Side-chain swaps in an antibody Fv against a bacterial DUF1810 protein

The binder covers a mostly helical surface of the target, a bacterial DUF1810 domain-containing protein. The patch joins the N-terminal helical region to a short loop between two later helices, with acidic and other polar side chains around hydrophobic ground. All structures and outcomes here are predictions from a structural model, plausible but not checked by experiment.

Target sequence: MWYEKIYMVDYKLQRFLDAQQGVYNQALAEVKNGKKYSHWIWYIFPQLKGLGMSYNSQYYGICGKEEAEAYLAHPILGVRLREITTVFLQLKGKTAVDVFGGLDAMKVLSCMTLFNEVASDDLFQKVIDLYFQGRLDETTKKILNKY

Starting Fv: VH: DVQLQESGPSLVKPSQTLSLTCSVTGDSITSQFWSWIRKFPGNRLEYMGFVNSKGFFFYNPSLKSRISITRDTSKNQYYLDLNSVTTEDTATYYCANIPGDYWGQGTLVTVSA VL: DIVLTQSPATLSVTPGNSVSLSCRASQSVSNYLHWYQQKSHESPRLLIKYASERLSGIPSRFSGSGSGTDFTLSINSVETEDFGMYFCQQVVTMLLTFGGGTKLEIK

Co-folded model of the target and the binder:
């Protein structure tokens, strides 16, 4: 049953809650001000596992659609991701590279692509359309199709 | 201003289904996470489950075979169904948002023959 | 499941004195712990979120502290309106479990 699967995944999600403690408000403020200065991309804009080789890419990698669904369903994590994504969407006169830098902008695209796959609304698609000319992260799409 | 109001029967017979409605005003039911909580005699609170802004639901595993939470976005309402009730389900039932800064007034439901 | 153990179960205090209420989690919840007050015949009222963040409109005599497994709600100079039940709630898991409560009553 869906709720049992999500209950089981809850324990994996605590790694995000722990990492975001004391950091989320800083990340939100940096994005609101139009420039990321601190190192938080992996656990604020999570990406699918398998896209990078670093410790953080592996530890904070989302394992598949079920974990992504659980992340968005989580009363804290889902709310935070939607909040910071909305703040990013509302910036004026900025490119994704202006805000995040080149490498981290690609991680944001991967995040938006992943969560757009499991979301029932268009928030993440709006970011993809506005900042990435509607171009999805195709590597993320390929990996999701294997799960 | 956001307001929540529980409605439904105050008396239910054992083995029947307890059905409650939460009416939300001042906000769209699609903008937050909405939950059911109950308080037993003796002041113990039990979290029953929630429906999120996108219609995804979560149920307390202890209730999983008996509970259903649903919603009707056109009426801005969400619902609790609890099947096969016993006298142990006698409690005050609350609807609330998450993080829990808006609560209904609560409705006492007594299960007795 | 994360179990929250509140102590004491009942705390008797003379108005004007200060008290501390304890909540202990069976495993780390970081700062993801909320405190509620519930007076007789009222709905629960959220006082503190994320261990220490007081909600708007909550008197400054209420404060929260702690992280990990041990949390404290402090009430400086208890007023007669403060008597009632106090609950902690963890919000790490989707099952948002509550503690058993502490009853604050007049001595």
């Amino acid at each position: 049953m869906w709720y049992e699967k999500i209950y089981m995944v809850d324990y994996k999600l605590q790694r995000f809650l722990d990492a975001q403690q004391g950091v989320y408000n800083q990340a939100l403020a940096e994005v609101k001000n139009g420039k990321k200065y601190s190192h938080w991309i992996w656990y604020i804009f999570p990406q699918l596992k398998g896209l990078g080789m670093s410790y953080n890419s592996q530890y904070y990698g989302i394992c598949g659609k079920e974990e992504a669904e659980a992340y968005l369903a989580h009363p804290i994590l889902g709310v935070r991701l939607r909040e910071i994504t909305t703040v990013f969407l509302q910036l004026k006169g900025k490119t994704a590279v202006d805000v995040f830098g080149g490498l981290d902008a690609m991680k944001v695209l991967s995040c938006m692509t992943l969560f757009n796959e499991v979301a029932s609304d268009d928030l993440f698609q709006k970011v993809i359309d506005l900042y990435f000319q509607g171009r999805l992260d195709e590597t993320t799409k390929k990996i999701l199709n294997k799960y | 201003d956001v307001q929540l109001q529980e409605s439904g029967p105050s008396l239910v017979k054992p083995s029947q289904t307890l059905s409650l409605t939460c009416s939300v005003t001042g906000d769209s039911i699609t903008s937050q996470f909405w939950s059911w909580i109950r308080k037993f005699p003796g002041n113990r609170l039990e979290y029953m489950g929630f429906v999120n802004s996108k219609g995804f639901f979560f149920y307390n595993p202890s209730l999983k075979s008996r509970i259903s939470i649903t919603r009707d976005t056109s009426k801005n309402q969400y619902y609790l169904d609890l099947n096969s009730v016993t006298t142990e389900d006698t409690a005050t039932y609350y609807c609330a948002n998450i993080p829990g800064d808006y609560w209904g007034q609560g409705t006492l439901v007594t299960v007795s023959a | 499941d994360i179990v929250l153990t509140q102590s004491p179960a009942t705390l008797s205090v003379t108005p004007g004195n200060s008290v501390s209420l304890s909540c202990r989690a069976s495993q780390s919840v970081s700062n993801y712990l909320h405190w509620y007050q519930q007076k007789s015949h009222e709905s629960p009222r959220l006082l503190i979120k994320y261990a220490s963040e007081r909600l708007s409109g909550i008197p400054s005599r209420f404060s929260g502290s702690g992280s990990g497994t041990d949390f404290t709600l402090s009430i400086n100079s208890v007023e007669t309106e403060d008597f009632g039940m106090y609950f902690c709630q963890q919000v790490v898991t989707m099952l948002l479990t509550f503690g058993g409560g502490t009853k604050l009553e007049i001595k």

Binder residues carry HC (heavy chain) or LC (light chain), numbered sequentially along each chain; unprefixed residues belong to the target. At the start, the HC lies over W2, I6 and A73 to P75, while the LC covers D10, Q14, L17, I76 and R80. Each variant is made from, and compared with, the baseline, the best design so far.

LC L96T swaps a CDR-L3 leucine that has no lasting contact with the target. After this swap, the binder is predicted to bind tighter, and it becomes the baseline. The threonine makes no lasting contact either, but LC T93 now packs against D10 and the LC L95 backbone hydrogen-bonds to it, while some packing on I6 and A73 goes. A smaller side chain may let the loop settle differently.

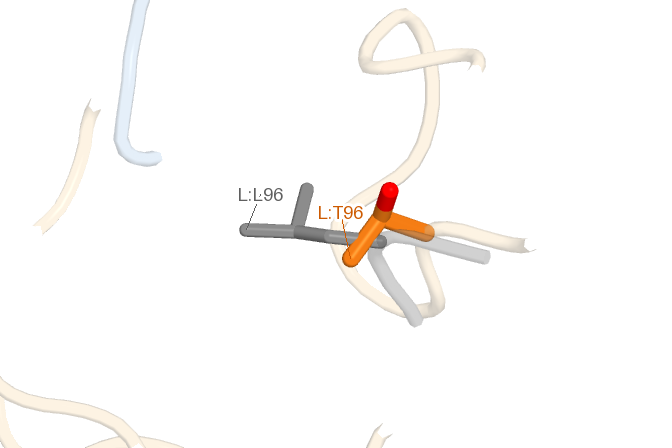
LC L96T, with no target residue near enough to draw; close-ups show the old side chain in gray, the new one in orange and target residues in blue. Each close-up shows one of several predicted models, with close polar atoms joined by dashes; the text counts only contacts that most of the models share.

HC N52Y replaces a CDR-H2 asparagine that only grazes L72 and A73. From what the model says, the swap greatly diminishes binding, so the baseline stands. The tyrosine finds no stable partner, the binder shifts, and the LC V92 backbone loses its hydrogen bond to H74. The ring may be too bulky for these surroundings.

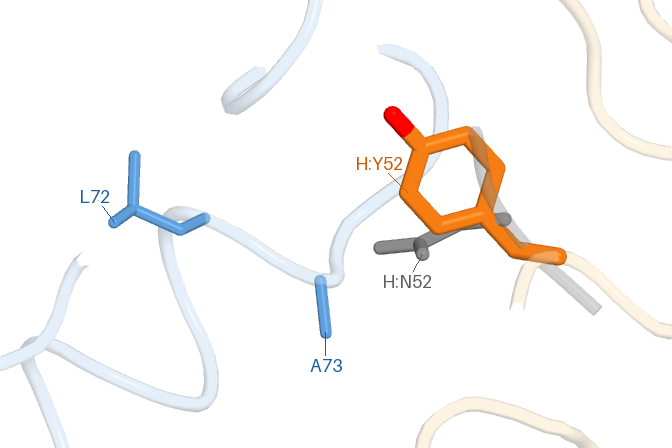
HC N52Y beside target L72 and A73.

HC F56R removes a CDR-H2 ring that packs against W2 and A73. Computationally, this variant binds far less favorably than the baseline and is dropped. The arginine forms a salt bridge with E69, but the binder moves, picking up K5 and M8 and losing the bond from LC L95 to D10. The new charge pair apparently cannot repay the lost packing and displacement.

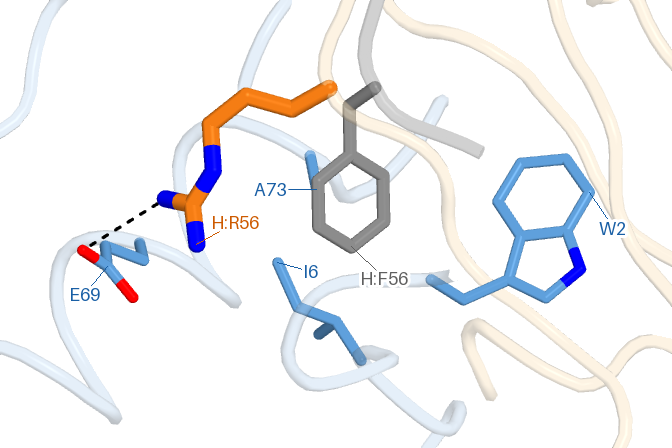
HC F56R with target W2, I6, E69 and A73.

HC F56H, LC N31R and LC T93I come together, at positions that touch W2 and A73, Q21, and D10, respectively. After these swaps, the binder is expected to bind much more loosely, and none is kept. The model cannot place it reliably, so there are no new contacts to read and no single swap can be blamed.

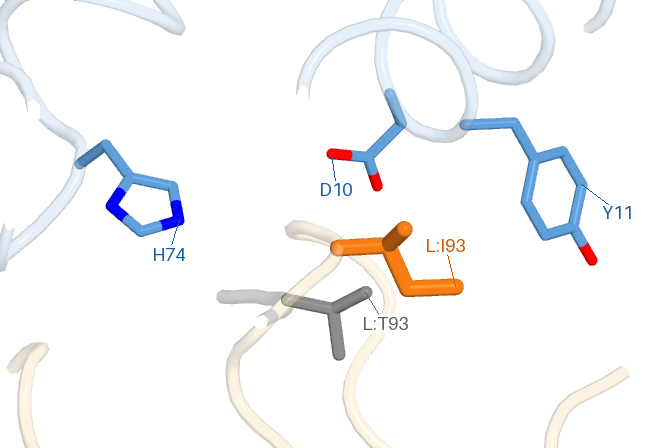
LC T93I with target D10, Y11 and H74.

HC N52Y and HC F56R are now combined with LC L55I in CDR-L2. The old HC residues graze L72 and A73 and pack against W2 and A73, respectively; the leucine has no regular contact. The model suggests that this set enhances binding, and all three swaps enter the baseline. HC Y52 packs against A73, HC R56 hydrogen-bonds to the V118 backbone, and HC K54 no longer sits near the like-charged R82. LC I55 stays off the target.

Each HC swap fared badly alone. Perhaps removing the ring at HC 56 makes room for one at HC 52, which takes over the packing on A73, although a contribution from LC L55I cannot be excluded.

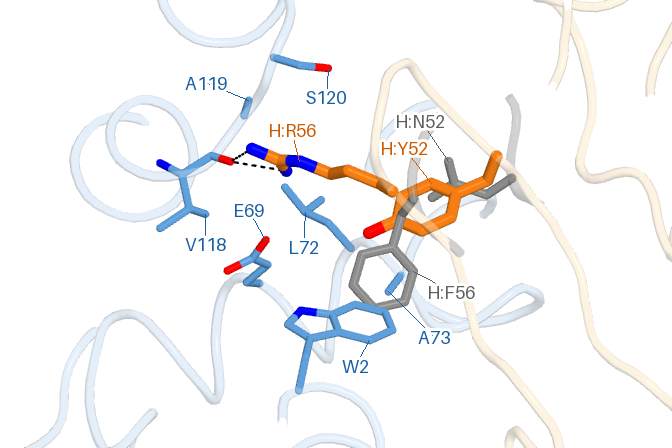
HC F56R and HC N52Y with target W2, E69, L72, A73 and V118 to S120.

The next variant carries HC F33V, HC F57Q, HC Y59F and HC I98T. In CDR-H1, HC F33 packs against A73, H74, P75 and V79; in CDR-H2, HC F57 brushes W2 and HC Y59 brushes Y3; in CDR-H3, HC I98 rests on P75. Computationally, the variant binds more favorably, and it becomes the baseline. HC V33 keeps only A73, HC Q57 still brushes W2, HC F59 packs against Y3, and HC T98 stays on P75. HC F50 moves from P75 to A73, HC Y52 gains E69, HC T30 reaches S120, and HC R56 releases V118. Less bulk near P75 may let the HC reseat, but the credit belongs to the group.

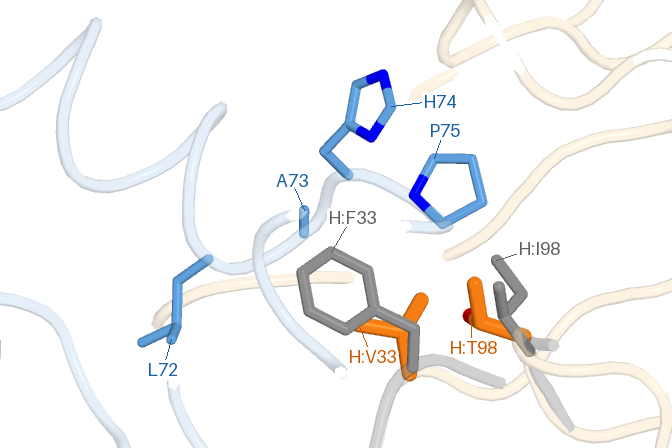
HC F33V and HC I98T with target L72 to P75, the old binder laid onto the new pose.

HC S31R lengthens a CDR-H1 serine that lightly touches R82 and D121. After the swap, the binder is predicted to bind about as before, and the serine stays. The arginine packs against D121 but approaches the positive K126, so attraction and repulsion may cancel.

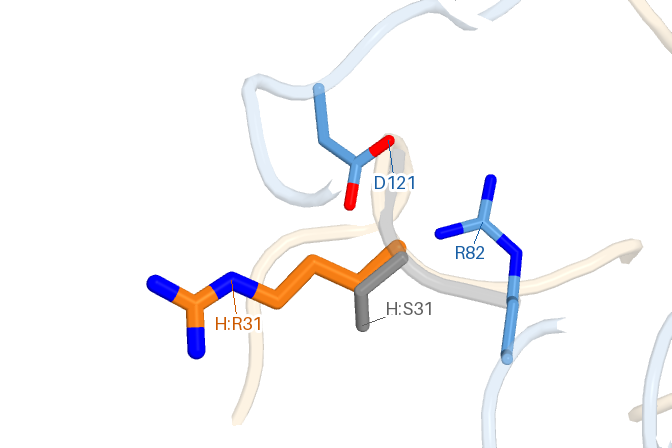
HC S31R with target R82 and D121.

HC W34Y changes a CDR-H1 tryptophan with no sustained target contact. From what the model says, it has little effect on binding, and the baseline is unchanged. The tyrosine also stays off the target, which probably explains the indifference.

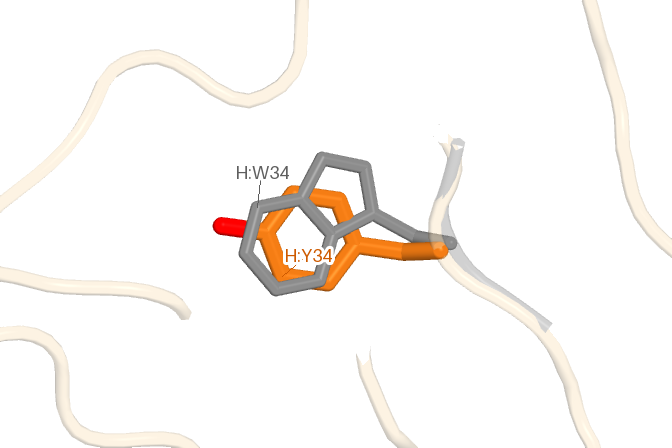
HC W34Y, with no target residue near enough to draw.

HC F58Y adds a hydroxyl to a CDR-H2 ring that packs against I6 and Y7. Computationally, the variant binds less favorably and is set aside. The tyrosine lies on W2 and I6 instead. Despite new LC packing on I6 and D10, HC S53 loses its hydrogen bonds to E69 and S120, and LC V92 leaves Q14. Accommodating the hydroxyl may pull CDR-H2 off its polar partners.

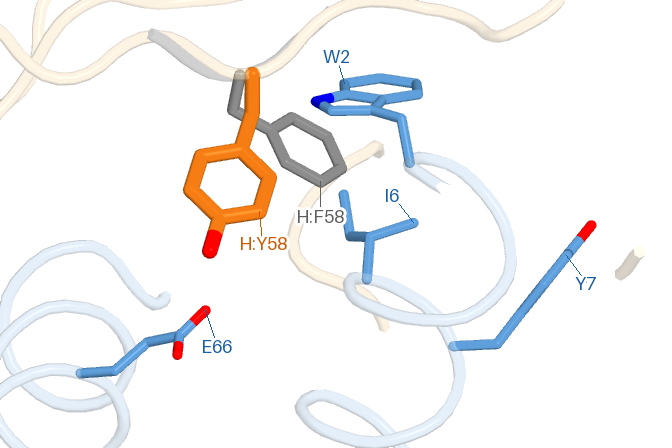
HC F58Y with target W2, I6, Y7 and E66.

HC F59L removes the ring that packs against Y3. After this swap, the computed binding is about the same, so the phenylalanine remains. The leucine only skims Y3, suggesting that this packing is worth little.

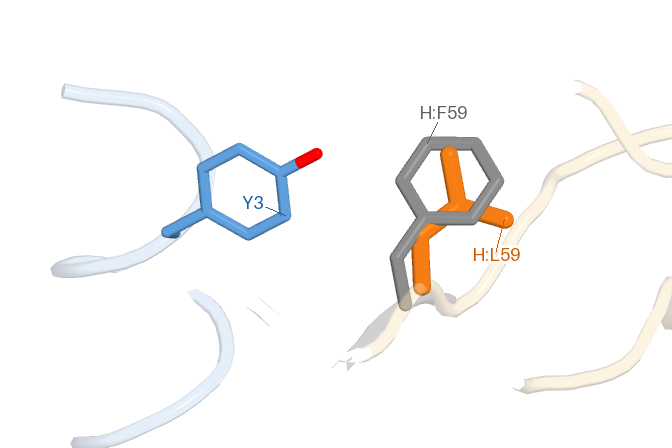
HC F59L beside target Y3.

HC F59N puts a small polar residue in place of the same ring on Y3. The model again indicates essentially no effect on binding, and the baseline holds. The asparagine just brushes Y7. This position seems to need neither a ring nor a hydrophobic side chain.

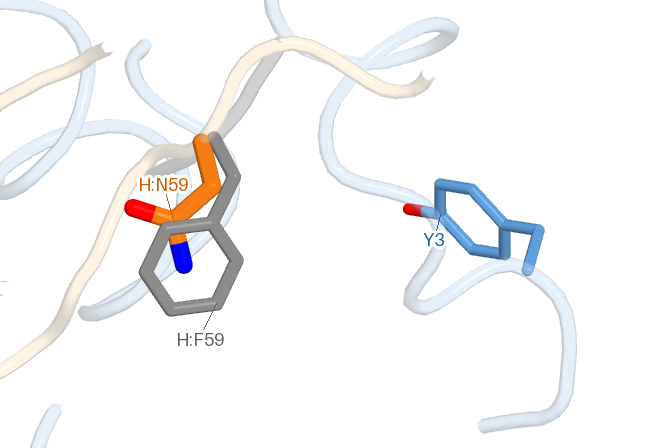
HC F59N beside target Y3.

HC T98I restores the original isoleucine where threonine packs against P75. Computationally, the variant binds less favorably, so threonine is retained. Isoleucine packs against P75 too, and the contacts do not explain the difference. The reversal does isolate a preference for threonine in this background, perhaps for its smaller size or its polarity.

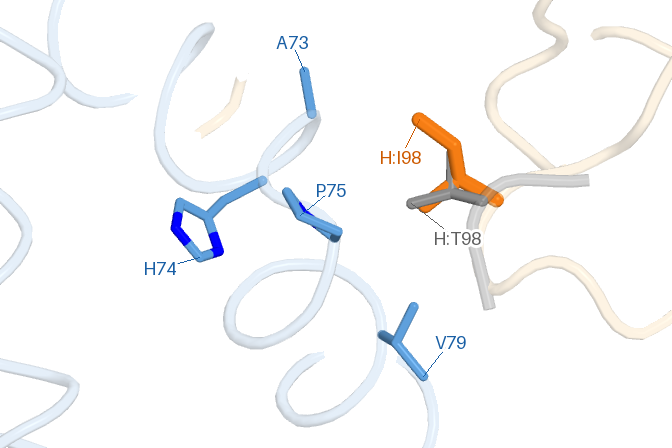
HC T98I with target A73, H74, P75 and V79.

HC S31Q, HC R56K, LC T93I and LC L95R form another variant. HC R56 packs against W2 and forms a salt bridge with E69. The others make glancing contacts: HC S31 with R82 and D121, LC T93 with D10, Q14, H74 and P75, and LC L95 with Y7 and D10. After these swaps, the binder is predicted to bind much more loosely, and all are discarded. No dependable placement emerges. LC T93I has now appeared in two such sets, which makes it suspect, but it is never tested alone.

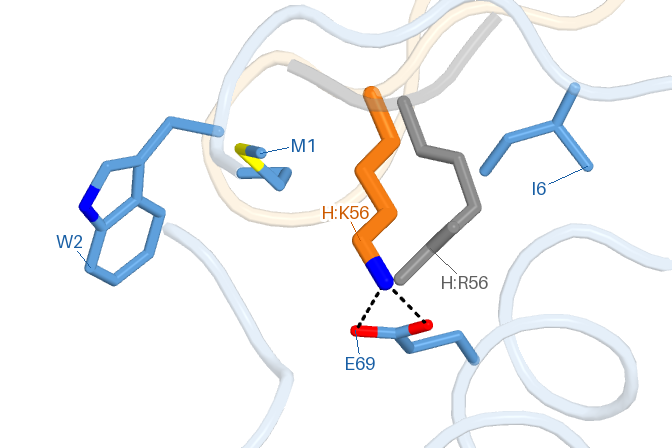
HC R56K with target M1, W2, I6 and E69.

HC F50I, HC Y52F, HC S53G and LC Y32V alter both chains. HC F50 packs against A73, and HC Y52 against E69 and A73. HC S53 hydrogen-bonds to E69, the V118 backbone and S120. In CDR-L1, LC Y32 packs against L17, I76 and R80 and hydrogen-bonds to R80 and the L17 backbone. From what the model says, the set sharply diminishes binding, and the baseline stays. The binder's position becomes uncertain. Stripping hydrogen-bonding groups and rings from both chains is a plausible cause, though the swaps cannot be separated.

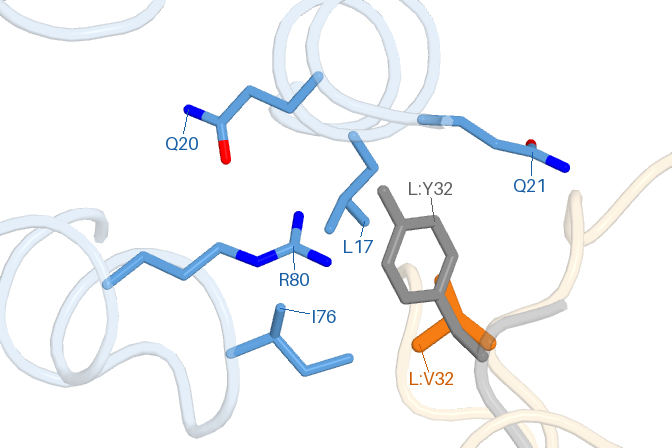
LC Y32V with target L17, Q20, Q21, I76 and R80.

LC V91L enlarges a CDR-L3 valine that packs against P75 and I76. Computationally, this variant binds more favorably and becomes the baseline. Leucine touches the same residues, and its longer reach probably fills the hydrophobic space more snugly.

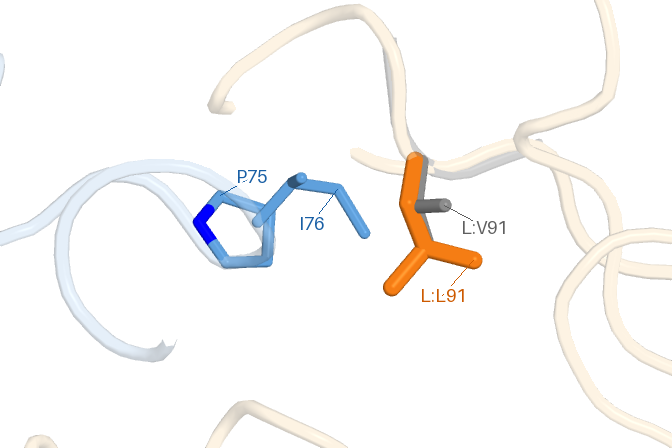
LC V91L with target P75 and I76.

This design is the best overall, with a confidently modelled interface and far better predicted binding than the start. It carries HC F33V, HC N52Y, HC F56R, HC F57Q, HC Y59F, HC I98T, LC L55I, LC V91L and LC L96T.

Final Fv: VH: DVQLQESGPSLVKPSQTLSLTCSVTGDSITSQVWSWIRKFPGNRLEYMGFVYSKGRQFFNPSLKSRISITRDTSKNQYYLDLNSVTTEDTATYYCANTPGDYWGQGTLVTVSA VL: DIVLTQSPATLSVTPGNSVSLSCRASQSVSNYLHWYQQKSHESPRLLIKYASERISGIPSRFSGSGSGTDFTLSINSVETEDFGMYFCQQLVTMLTTFGGGTKLEIK

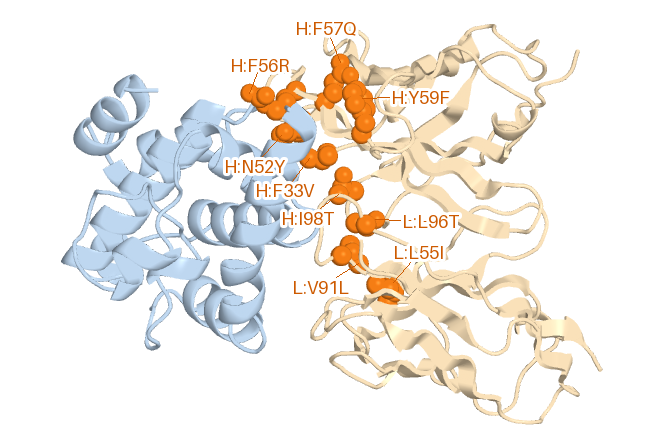
The whole final complex, target in pale blue and binder in pale orange, with side chains that differ from the start as orange spheres.

The predictions favor a closely fitted cover over the target's A73 to I76 stretch: leucine at LC 91, threonine over isoleucine at HC 98, and, within the combinations tested, valine at HC 33 and rings at HC 50 and HC 52. Toward E69, they favor tyrosine at HC 52 and arginine at HC 56 together, beside the hydrogen-bonding HC S53. I6 and Y7 suit phenylalanine at HC 58. LC Y32 on L17 and R80, LC V92 on Q14 and H74, and LC M94 on I6 and D10 also carry the modelled interface, though none is varied alone. HC 31, HC 34 and HC 59 tolerate the single swaps tried, without gain. The predictions argue against introducing HC Y52 or HC R56 alone, adding a hydroxyl at HC 58, or removing several polar and aromatic anchors at once.